The binder covers a face of a DUF6368 family protein from Burkholderiales, where several β-strands and their surrounding loops present a mix of hydrophobic and charged side chains. The target sequence may represent only one domain of that protein. The binder is a 63-residue minibinder that meets this surface mainly with its own strands. All structures and outcomes described here come from computation, and none has been measured experimentally.

Target sequence: MAGPSCSVLSPRARVSDELVDDLVRLVGHERDGNSFWVRDTRKVGGTYEGERRPFVLFSEPRDEVDLRAMKEALGWAPLQEIGLAAMCNDAKDHRILGEMALWLSEKLSGVVDLCGEIPELDGQAARVAYQAAAGHTAYISVADPEELRAWLASAAFRMVK

Starting binder sequence: AFLIVRVEGRLKVFPVKDEEEALERARREVESLGPDATYTIAFNYIDPDGRSRQKELYRRVRR

The predicted pose of the binder on its target:
């Protein structure tokens, strides 16, 4: 079963492999290619300490339609993207994912593409509109660091699976 | 190895052990979509040299 995922987007052109290396080191220092394990998020401002949880880093080029939709919603085009996904779907995996995404978004002066819609964030956070099949519009929630921090503190908190 | 499935901005990431499992999962994800859905499906793996690689398996985009 797939776990939750998100992408951290930044207007900065410089990709920082050092930042990703720092994240992985701070949360558990255990990595195999794009896979890594998280035991502790406290050094990145989180609340988790416990059994190791599996995550992956990913990168995916976005097509021109997606980039245009992002620019319309954000006011700027993302020049770098760091994708993160949990390989498990427990509540702790959602929290770990959000905590790592928050830390990265702060370091990159960016935002988090939640890779799905969280209706509780409507009116607080930006949404990107995509034209879906059958004439419907699909929405993806995008949160800046302050909005994500508030979402993490919410009783309804979850990332998108 | 893992499979990335993006459908109209929504994204799912599935653990898969190899390309055969990736193709099987990709077919299931595509078959569950409507005829007009747009998507990108990519297989992510580590090659024998230890490098991360990505292989596109399916794509349908709007103009």
């Amino acid at each position: 079963m797939a776990g939750p995922s998100c992408s951290v987007l930044s207007p900065r052109a410089r990709v920082s492999d050092e930042l990703v290396d720092d994240l992985v080191r701070l949360v558990g220092h255990e990595r195999d290619g794009n896979s890594f394990w998280v035991r502790d998020t406290r050094k990145v401002g989180g609340t988790y300490e416990g059994e190791r949880r599996p995550f992956v880093l990913f990168s995916e080029p976005r097509d021109e339609v997606d980039l245009r939709a992002m620019k319309e919603a954000l006011g700027w085009a993302p020049l770098q993207e760091i994708g993160l996904a949990a390989m498990c779907n427990d509540a702790k995996d959602h929290r770990i994912l959000g905590e790592m995404a928050l830390w990265l978004s702060e370091k990159l002066s960016g935002v988090v593409d939640l890779c799905g819609e969280i209706p509780e964030l409507d009116g607080q956070a930006a949404r990107v509109a995509y034209q879906a099949a059958a004439g419907h519009t699909a929405y993806i929630s995008v949160a800046d660091p302050e909005e994500l921090r508030a979402w993490l503190a919410s009783a309804a908190f979850r990332m998108v699976k | 190895a893992f499979l990335i499935v993006r459908v109209e901005g929504r994204l799912k990431v599935f653990p898969v052990k190899d390309e055969e499992e990736a193709l099987e999962r990709a077919r299931r994800e595509v078959e569950s979509l409507g005829p007009d859905a747009t998507y990108t499906i990519a297989f992510n793996y580590i090659d024998p040299d230890g490098r991360s690689r990505q292989k596109e398996l399916y794509r349908r985009v709007r103009r």

At the outset, binder Phe2, Ile4, Leu11 and Val13 gather around target Phe58. Binder Arg6 forms salt bridges with target Glu60 and Glu81, and binder Glu8 rests on target Ala132. Each variant mutates the best design so far and is compared with it.

The first variant changes binder Gln54 to Met, in the fourth strand, and is predicted to be neutral. The glutamine hydrogen-bonds to the backbone of target Ser59, whereas methionine only grazes target residues 58 to 60. That hydrogen bond appears dispensable, but the starting design stays in place.

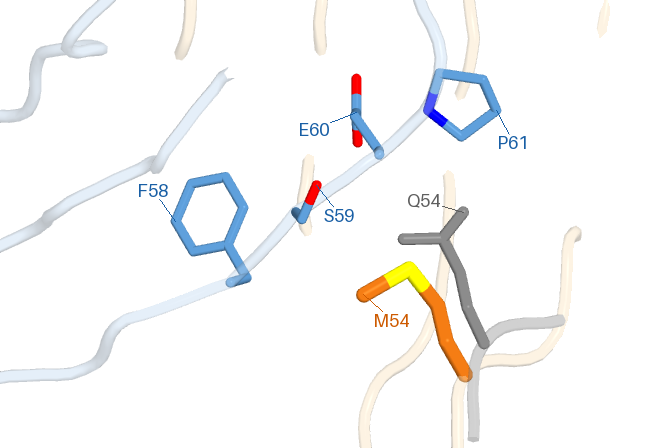
Binder Gln54 to Met near target Phe58, Ser59, Glu60 and Pro61, with the old side chain in gray, the new one in orange and target residues in blue. Throughout, dashed lines are the polar contacts of just the one model drawn; the description keeps to bonds found in a majority of the models.

Mutating binder Glu8 to Trp and Ile46 to Tyr leaves computed binding about the same. In its loop, Trp8 still rests on target Ala132 but lacks the glutamate's hydrogen bond to the Ala133 backbone. On the third strand, Tyr46 lies against target Gly33 and adds hydrogen bonds to the backbone of Asp32 and Asn34. Gains and losses may cancel, and neither mutation is kept.

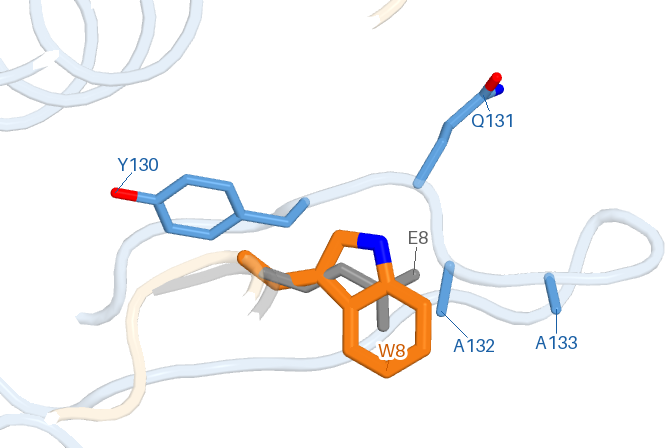
Binder Glu8 to Trp beside target Tyr130, Gln131, Ala132 and Ala133.

With binder Gly9 changed to Ser, predicted affinity decreases. This loop glycine lightly touches target Cys115, Tyr130 and Ile140, and the serine variant cannot be placed reliably on the target. The loop may need glycine's backbone flexibility, or there may be no room for a side chain.

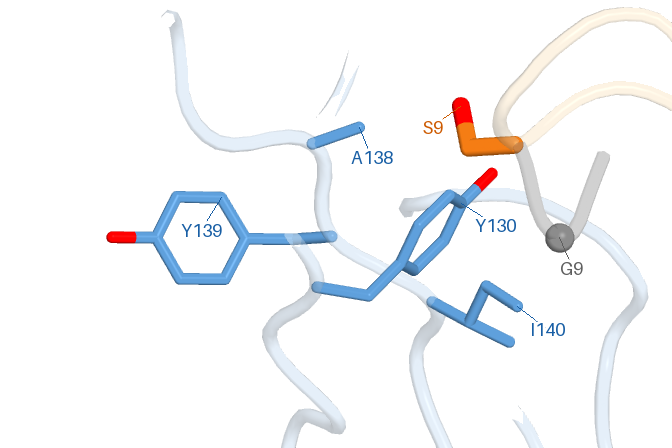
Binder Gly9 to Ser near target Tyr130, Ala138, Tyr139 and Ile140.

Binder Arg6 to His, together with Leu11 to Ser, is predicted to bind worse. Its position on the target is uncertain, so only the old contacts offer clues. Arg6, on the first strand, pairs with two target glutamates, and Leu11, on the second, covers target Phe58 and Cys115. Giving up either the charge or the hydrophobic bulk could be responsible.

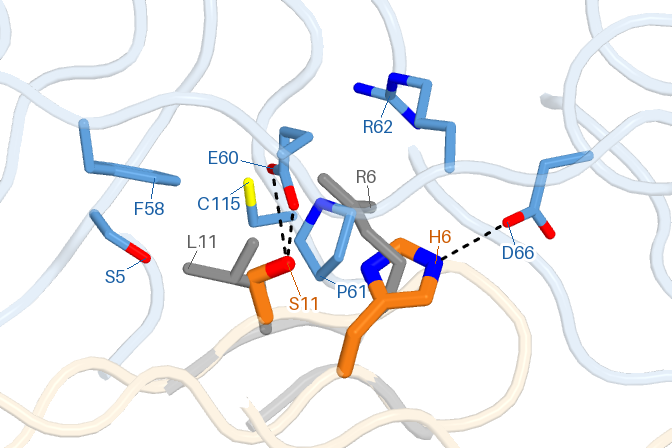
Binder Arg6 to His and Leu11 to Ser, with target Ser5, Phe58, Glu60, Arg62 and Cys115.

When binder Asn44 becomes Leu, computed binding goes up. The asparagine, on the third strand, has no consistent contact, while leucine packs against target Asn34 and Phe58, plausibly extending the hydrophobic cover over the aromatic ring. Other contacts adjust: binder Phe2 trades target Phe58 for Met87, and binder Arg6 gains a salt bridge to target Asp113. This variant becomes the best design so far.

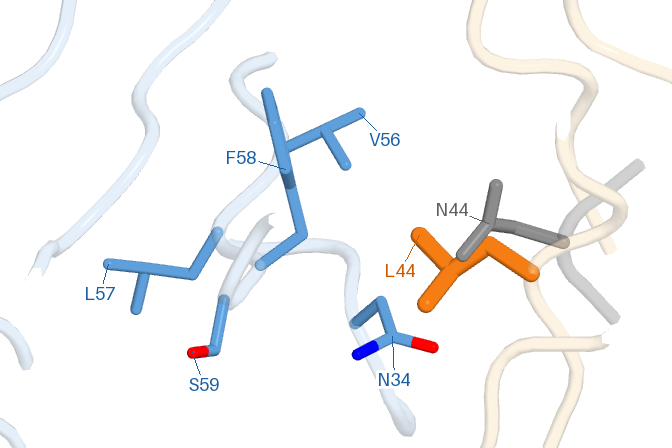
Binder Asn44 to Leu beside target Asn34, Val56 and Phe58.

Replacing binder Arg59 with Val, in the fourth strand, is predicted to be deleterious. Arginine only brushes target Asp63, and valine makes no lasting contact. Although some new packing appears around target Glu60 and Pro61, binder Arg6 loses its salt bridge to target Glu81. A positive charge near this acidic stretch may matter more than the light contact suggests, and Arg59 stays.

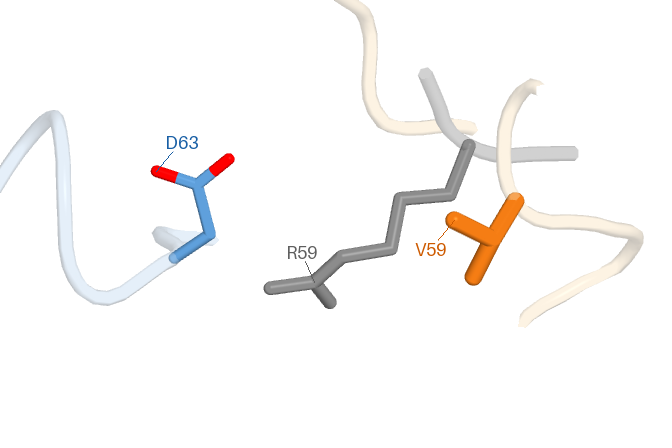
Binder Arg59 to Val near target Asp63.

The next variant pairs binder Glu8 to Val with Ile46 to Leu, and predicted affinity decreases. Val8 keeps the contact with target Ala132 and adds Tyr130, while Leu46 sits on target Gly33 just as isoleucine does. These contacts do not explain the drop, and it cannot be assigned to either mutation.

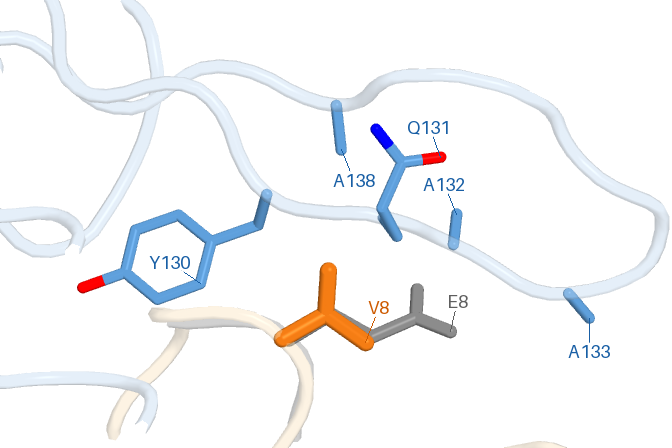
Binder Glu8 to Val beside target Tyr130, Ala132 and Ala133.

Computed binding goes down when binder Leu44 becomes Ile and binder Arg62 becomes Gln. Isoleucine, which branches closer to the backbone, loses target Phe58 and only skims Asn34. In the binder's terminal loop, Gln62 gives up the arginine's packing on target Gln131 for a faint contact with Val65. Poorer coverage of Phe58 is a plausible cause, though both sites lose contact.

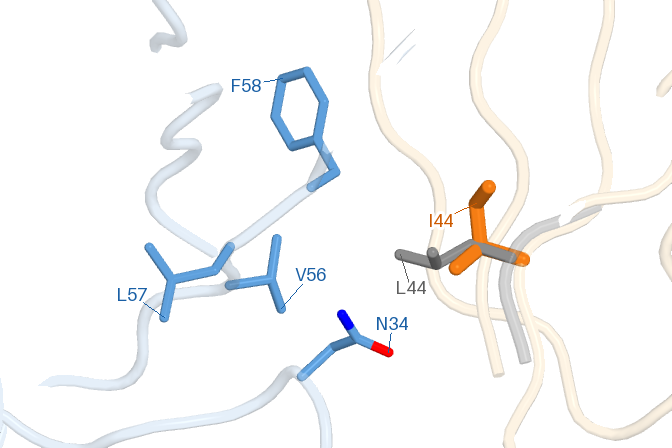
Binder Leu44 to Ile beside target Asn34, Val56 and Phe58.

A variant carrying binder Gly9 to Phe and Leu44 to Trp is predicted to bind much worse. No dependable bound arrangement emerges. Both mutations add large rings at positions already next to the target, so crowding is a reasonable guess. The result fits the earlier one for serine at position 9, but Trp44 may contribute too.

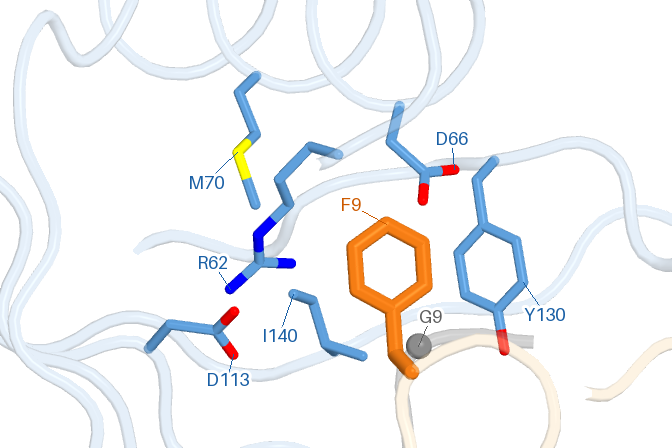
Binder Gly9 to Phe near target Arg62, Asp66, Asp113, Tyr130 and Ile140.

With binder Phe2 changed to Leu and Ser52 to Asp, predicted affinity decreases sharply. On the first strand, the smaller Leu2 still touches target Asn34 and Val56 but no longer reaches Met87. On the fourth, Asp52 loses the serine's hydrogen bond to target Asn34, and binder Leu44 also parts from that residue. The pair seems to loosen this side of the interface, in unknown shares.

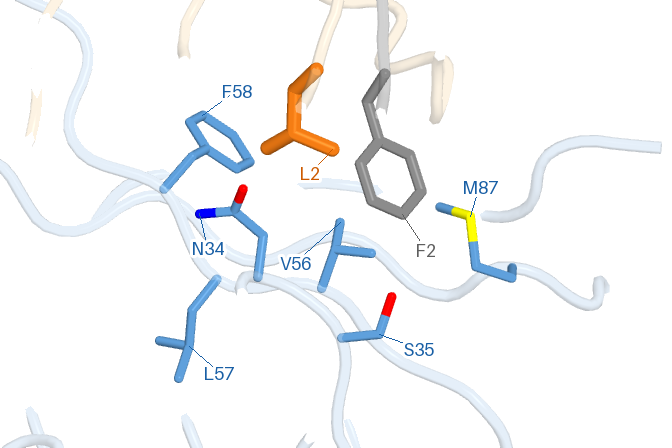
Binder Phe2 to Leu among target Asn34, Val56, Phe58 and Met87.

Changing binder Thr38 to Asn and Gln54 to Leu is predicted to be beneficial. Loop residue 38 goes from no regular contact to a light touch on target Gln131. Leu54 exchanges the hydrogen bond to target Ser59 for packing on Glu60, whose side chain has a short nonpolar stem. That packing may help, although neither mutation is tested alone. Binder Arg6 loses its salt bridge to target Asp113, yet both mutations carry forward into the new best design so far.

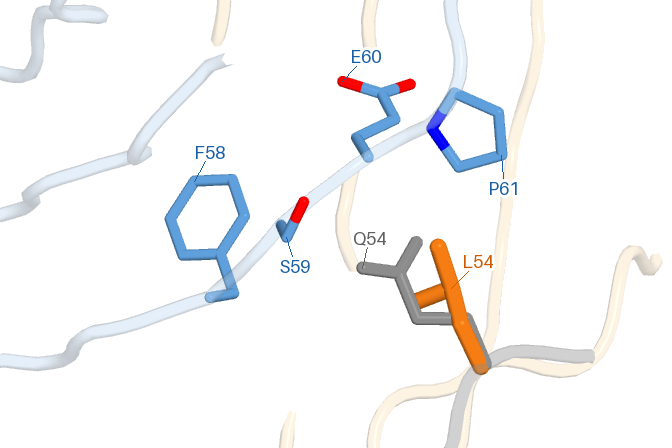
Binder Gln54 to Leu beside target Ser59, Glu60 and Pro61.

Binder Ile46 to Gln makes little difference to computed binding. Both side chains lie against target Gly33, suggesting that this contact does not require a hydrophobic residue. Binder Phe2 loses touch with target Asn34 at no evident net cost, and Ile46 is retained.

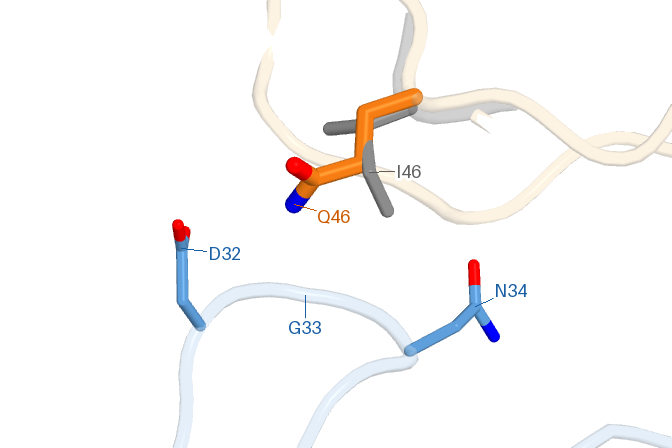
Binder Ile46 to Gln beside target Asp32, Gly33 and Asn34.

Two loop mutations, binder Glu8 to Asp and Asp36 to Glu, are together predicted to be neutral. Asp8 still rests on target Ala132, while Glu36 has only glancing contact with target Ala133 and Ala134, where the aspartate packs on Ala133. Both preserve charge, which may explain the tolerance. Neither is adopted.

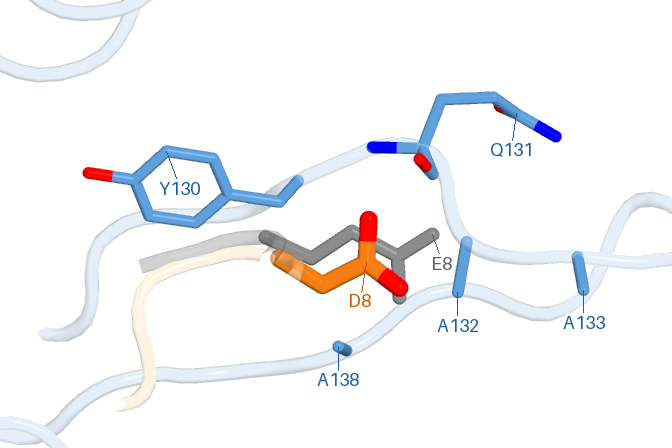
Binder Glu8 to Asp beside target Gln131, Ala132 and Ala133.

Binder Arg6 to His, this time alone, is predicted to bind worse. Histidine hydrogen-bonds to target Glu60 and packs on Glu60 and Arg62, but the salt bridges to Glu60 and Glu81 disappear. A long, charged side chain seems to suit this acidic site better than a short, mostly neutral one, even with the target's positive Arg62 close by.

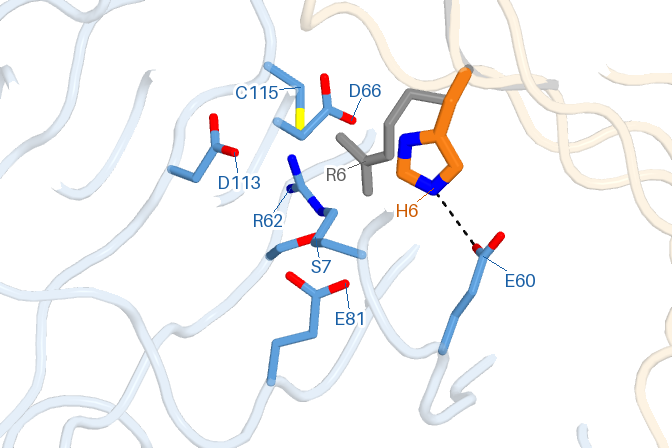
Binder Arg6 to His among target Glu60, Arg62, Glu81 and Asp113.

Predicted affinity holds steady with binder Leu11 to Met and Tyr45 to Phe. Met11 preserves the packing on target Phe58 and Cys115 and makes a backbone hydrogen bond to target Ser5. Residue 45, on the third strand, only brushes target Asn34 with or without its hydroxyl. A similarly sized hydrophobic residue apparently serves at position 11, and the best design so far is unchanged.

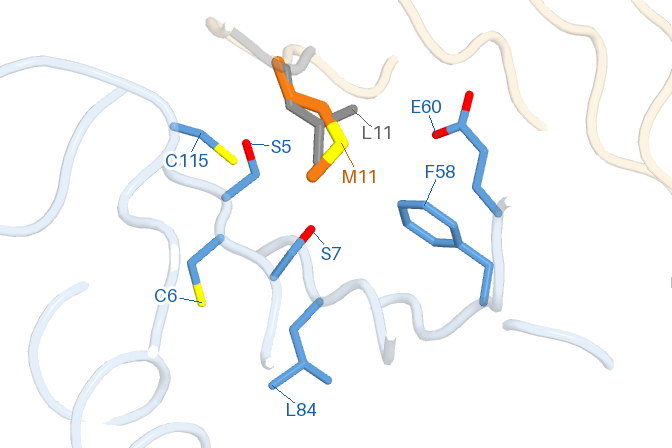
Binder Leu11 to Met among target Ser5, Phe58 and Cys115.

For binder Leu54 to Trp combined with Arg59 to Leu, computed binding goes down. Trp54 packs on target Pro61 instead of Glu60, and Leu59 forfeits the salt bridge that arginine now makes with target Asp63. Binder Val61 also comes away from target Asp63 and Val65. The lost charge is a likely contributor, given the result with valine at 59, but tryptophan may share the cost.

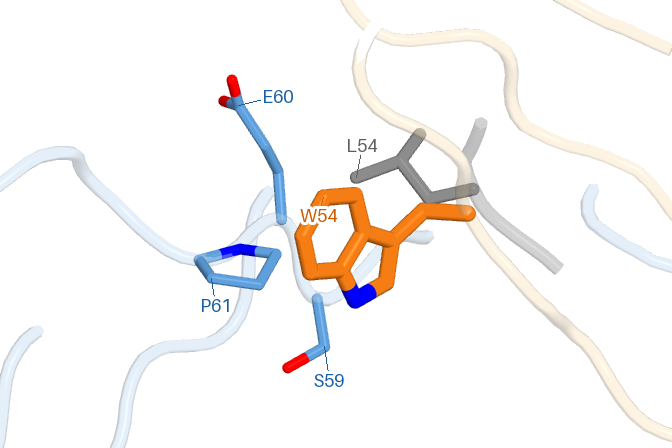
Binder Leu54 to Trp beside target Ser59, Glu60 and Pro61.

Another variant changes binder Ile46 to Glu and Leu54 to Tyr, and is predicted to bind about equally well. Tyr54 spans both target Glu60 and Pro61, while Glu46 leaves target Gly33 and puts a negative charge near Asp32. Extra packing could be offsetting repulsion, or both effects could be small. The pair is not kept.

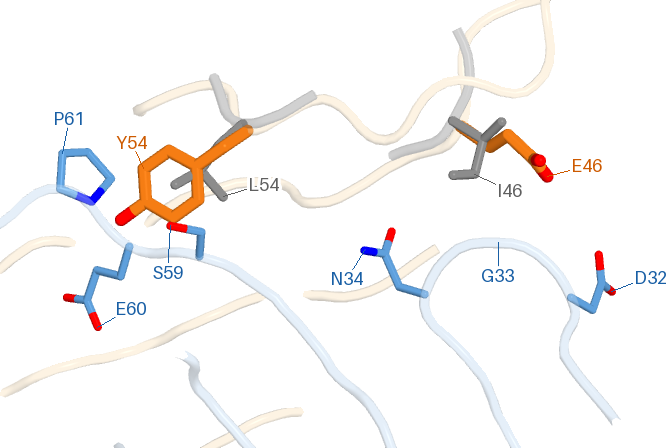
Binder Leu54 to Tyr and Ile46 to Glu, with target Asp32, Gly33, Glu60 and Pro61.

With binder Ala42 mutated to Tyr and Arg63 to Gly, predicted affinity increases. Alanine on the third strand makes no stable contact, whereas tyrosine reaches target Pro61, and aromatic rings often pack well against proline. At the binder's C-terminus, a faint contact with target Arg68 gives way to one with Val65, perhaps easing repulsion between the arginines. Either mutation could help, and both are kept, even though binder Arg59 loses its salt bridge to target Asp63.

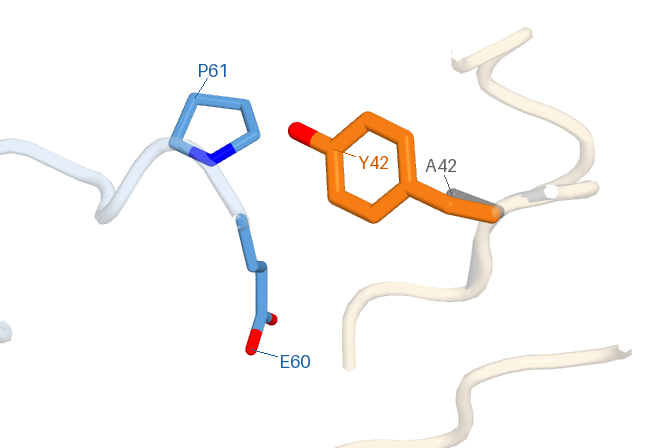
Binder Ala42 to Tyr beside target Glu60 and Pro61.

Mutating binder Glu8 to Ile makes computed binding go down steeply. The side chain leaves target Ala132 and packs on Tyr130 instead, a shift that hardly explains so large a loss. Since the variant containing Val8 also fares worse, while those with Trp8 or Asp8 hold level, branching next to the backbone may suit this loop poorly.

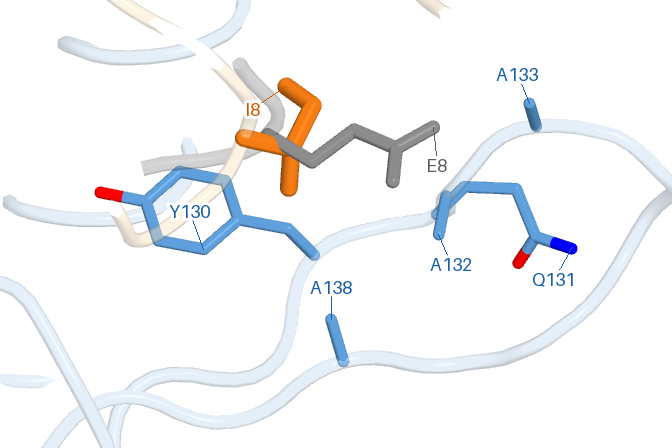
Binder Glu8 to Ile beside target Tyr130, Ala132 and Ala133.

The best design overall carries five mutations: Thr38 to Asn, Ala42 to Tyr, Asn44 to Leu, Gln54 to Leu and Arg63 to Gly. It is predicted to bind far better than the starting design, and its interface is modelled with confidence.

Final binder sequence: AFLIVRVEGRLKVFPVKDEEEALERARREVESLGPDANYTIYFLYIDPDGRSRLKELYRRVRG

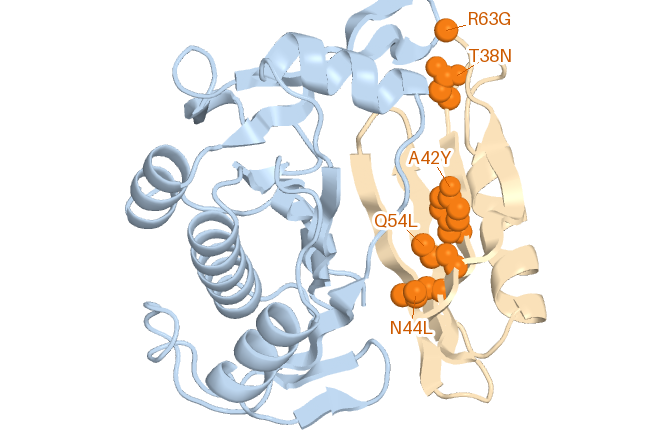
The final complex, with the target in pale blue, the binder in pale orange and the side chains that differ from the start as orange spheres.

Against this target, the predictions favor hydrophobic cover of Phe58 and its neighbors. Binder Ile4, Val13, Leu44 and a leucine or methionine at 11 surround that ring, while binder Phe2 lies on target Val56 and Met87. Leucine at 44 is the only mutation shown to raise computed binding by itself. Around target Glu60 to Asp63, the predictions favor arginine at binder positions 6 and 59. Binder Leu54 on target Glu60 and binder Tyr42 on target Pro61 add packing there, though each arrives with a second mutation. The best design also retains binder Gly9, Glu8 against target Ala132, and the hydrogen bond from binder Ser52 to target Asn34, while binder position 46 appears to accept varied side chains.

The predictions disfavor serine at binder position 9, isoleucine and possibly valine at 8, and loss of the positive charge at 6 or 59. Phenylalanine at 9, isoleucine or tryptophan at 44, serine at 11, leucine at 2 and aspartate at 52 also call for caution, although each appears only in a double mutant predicted to bind worse.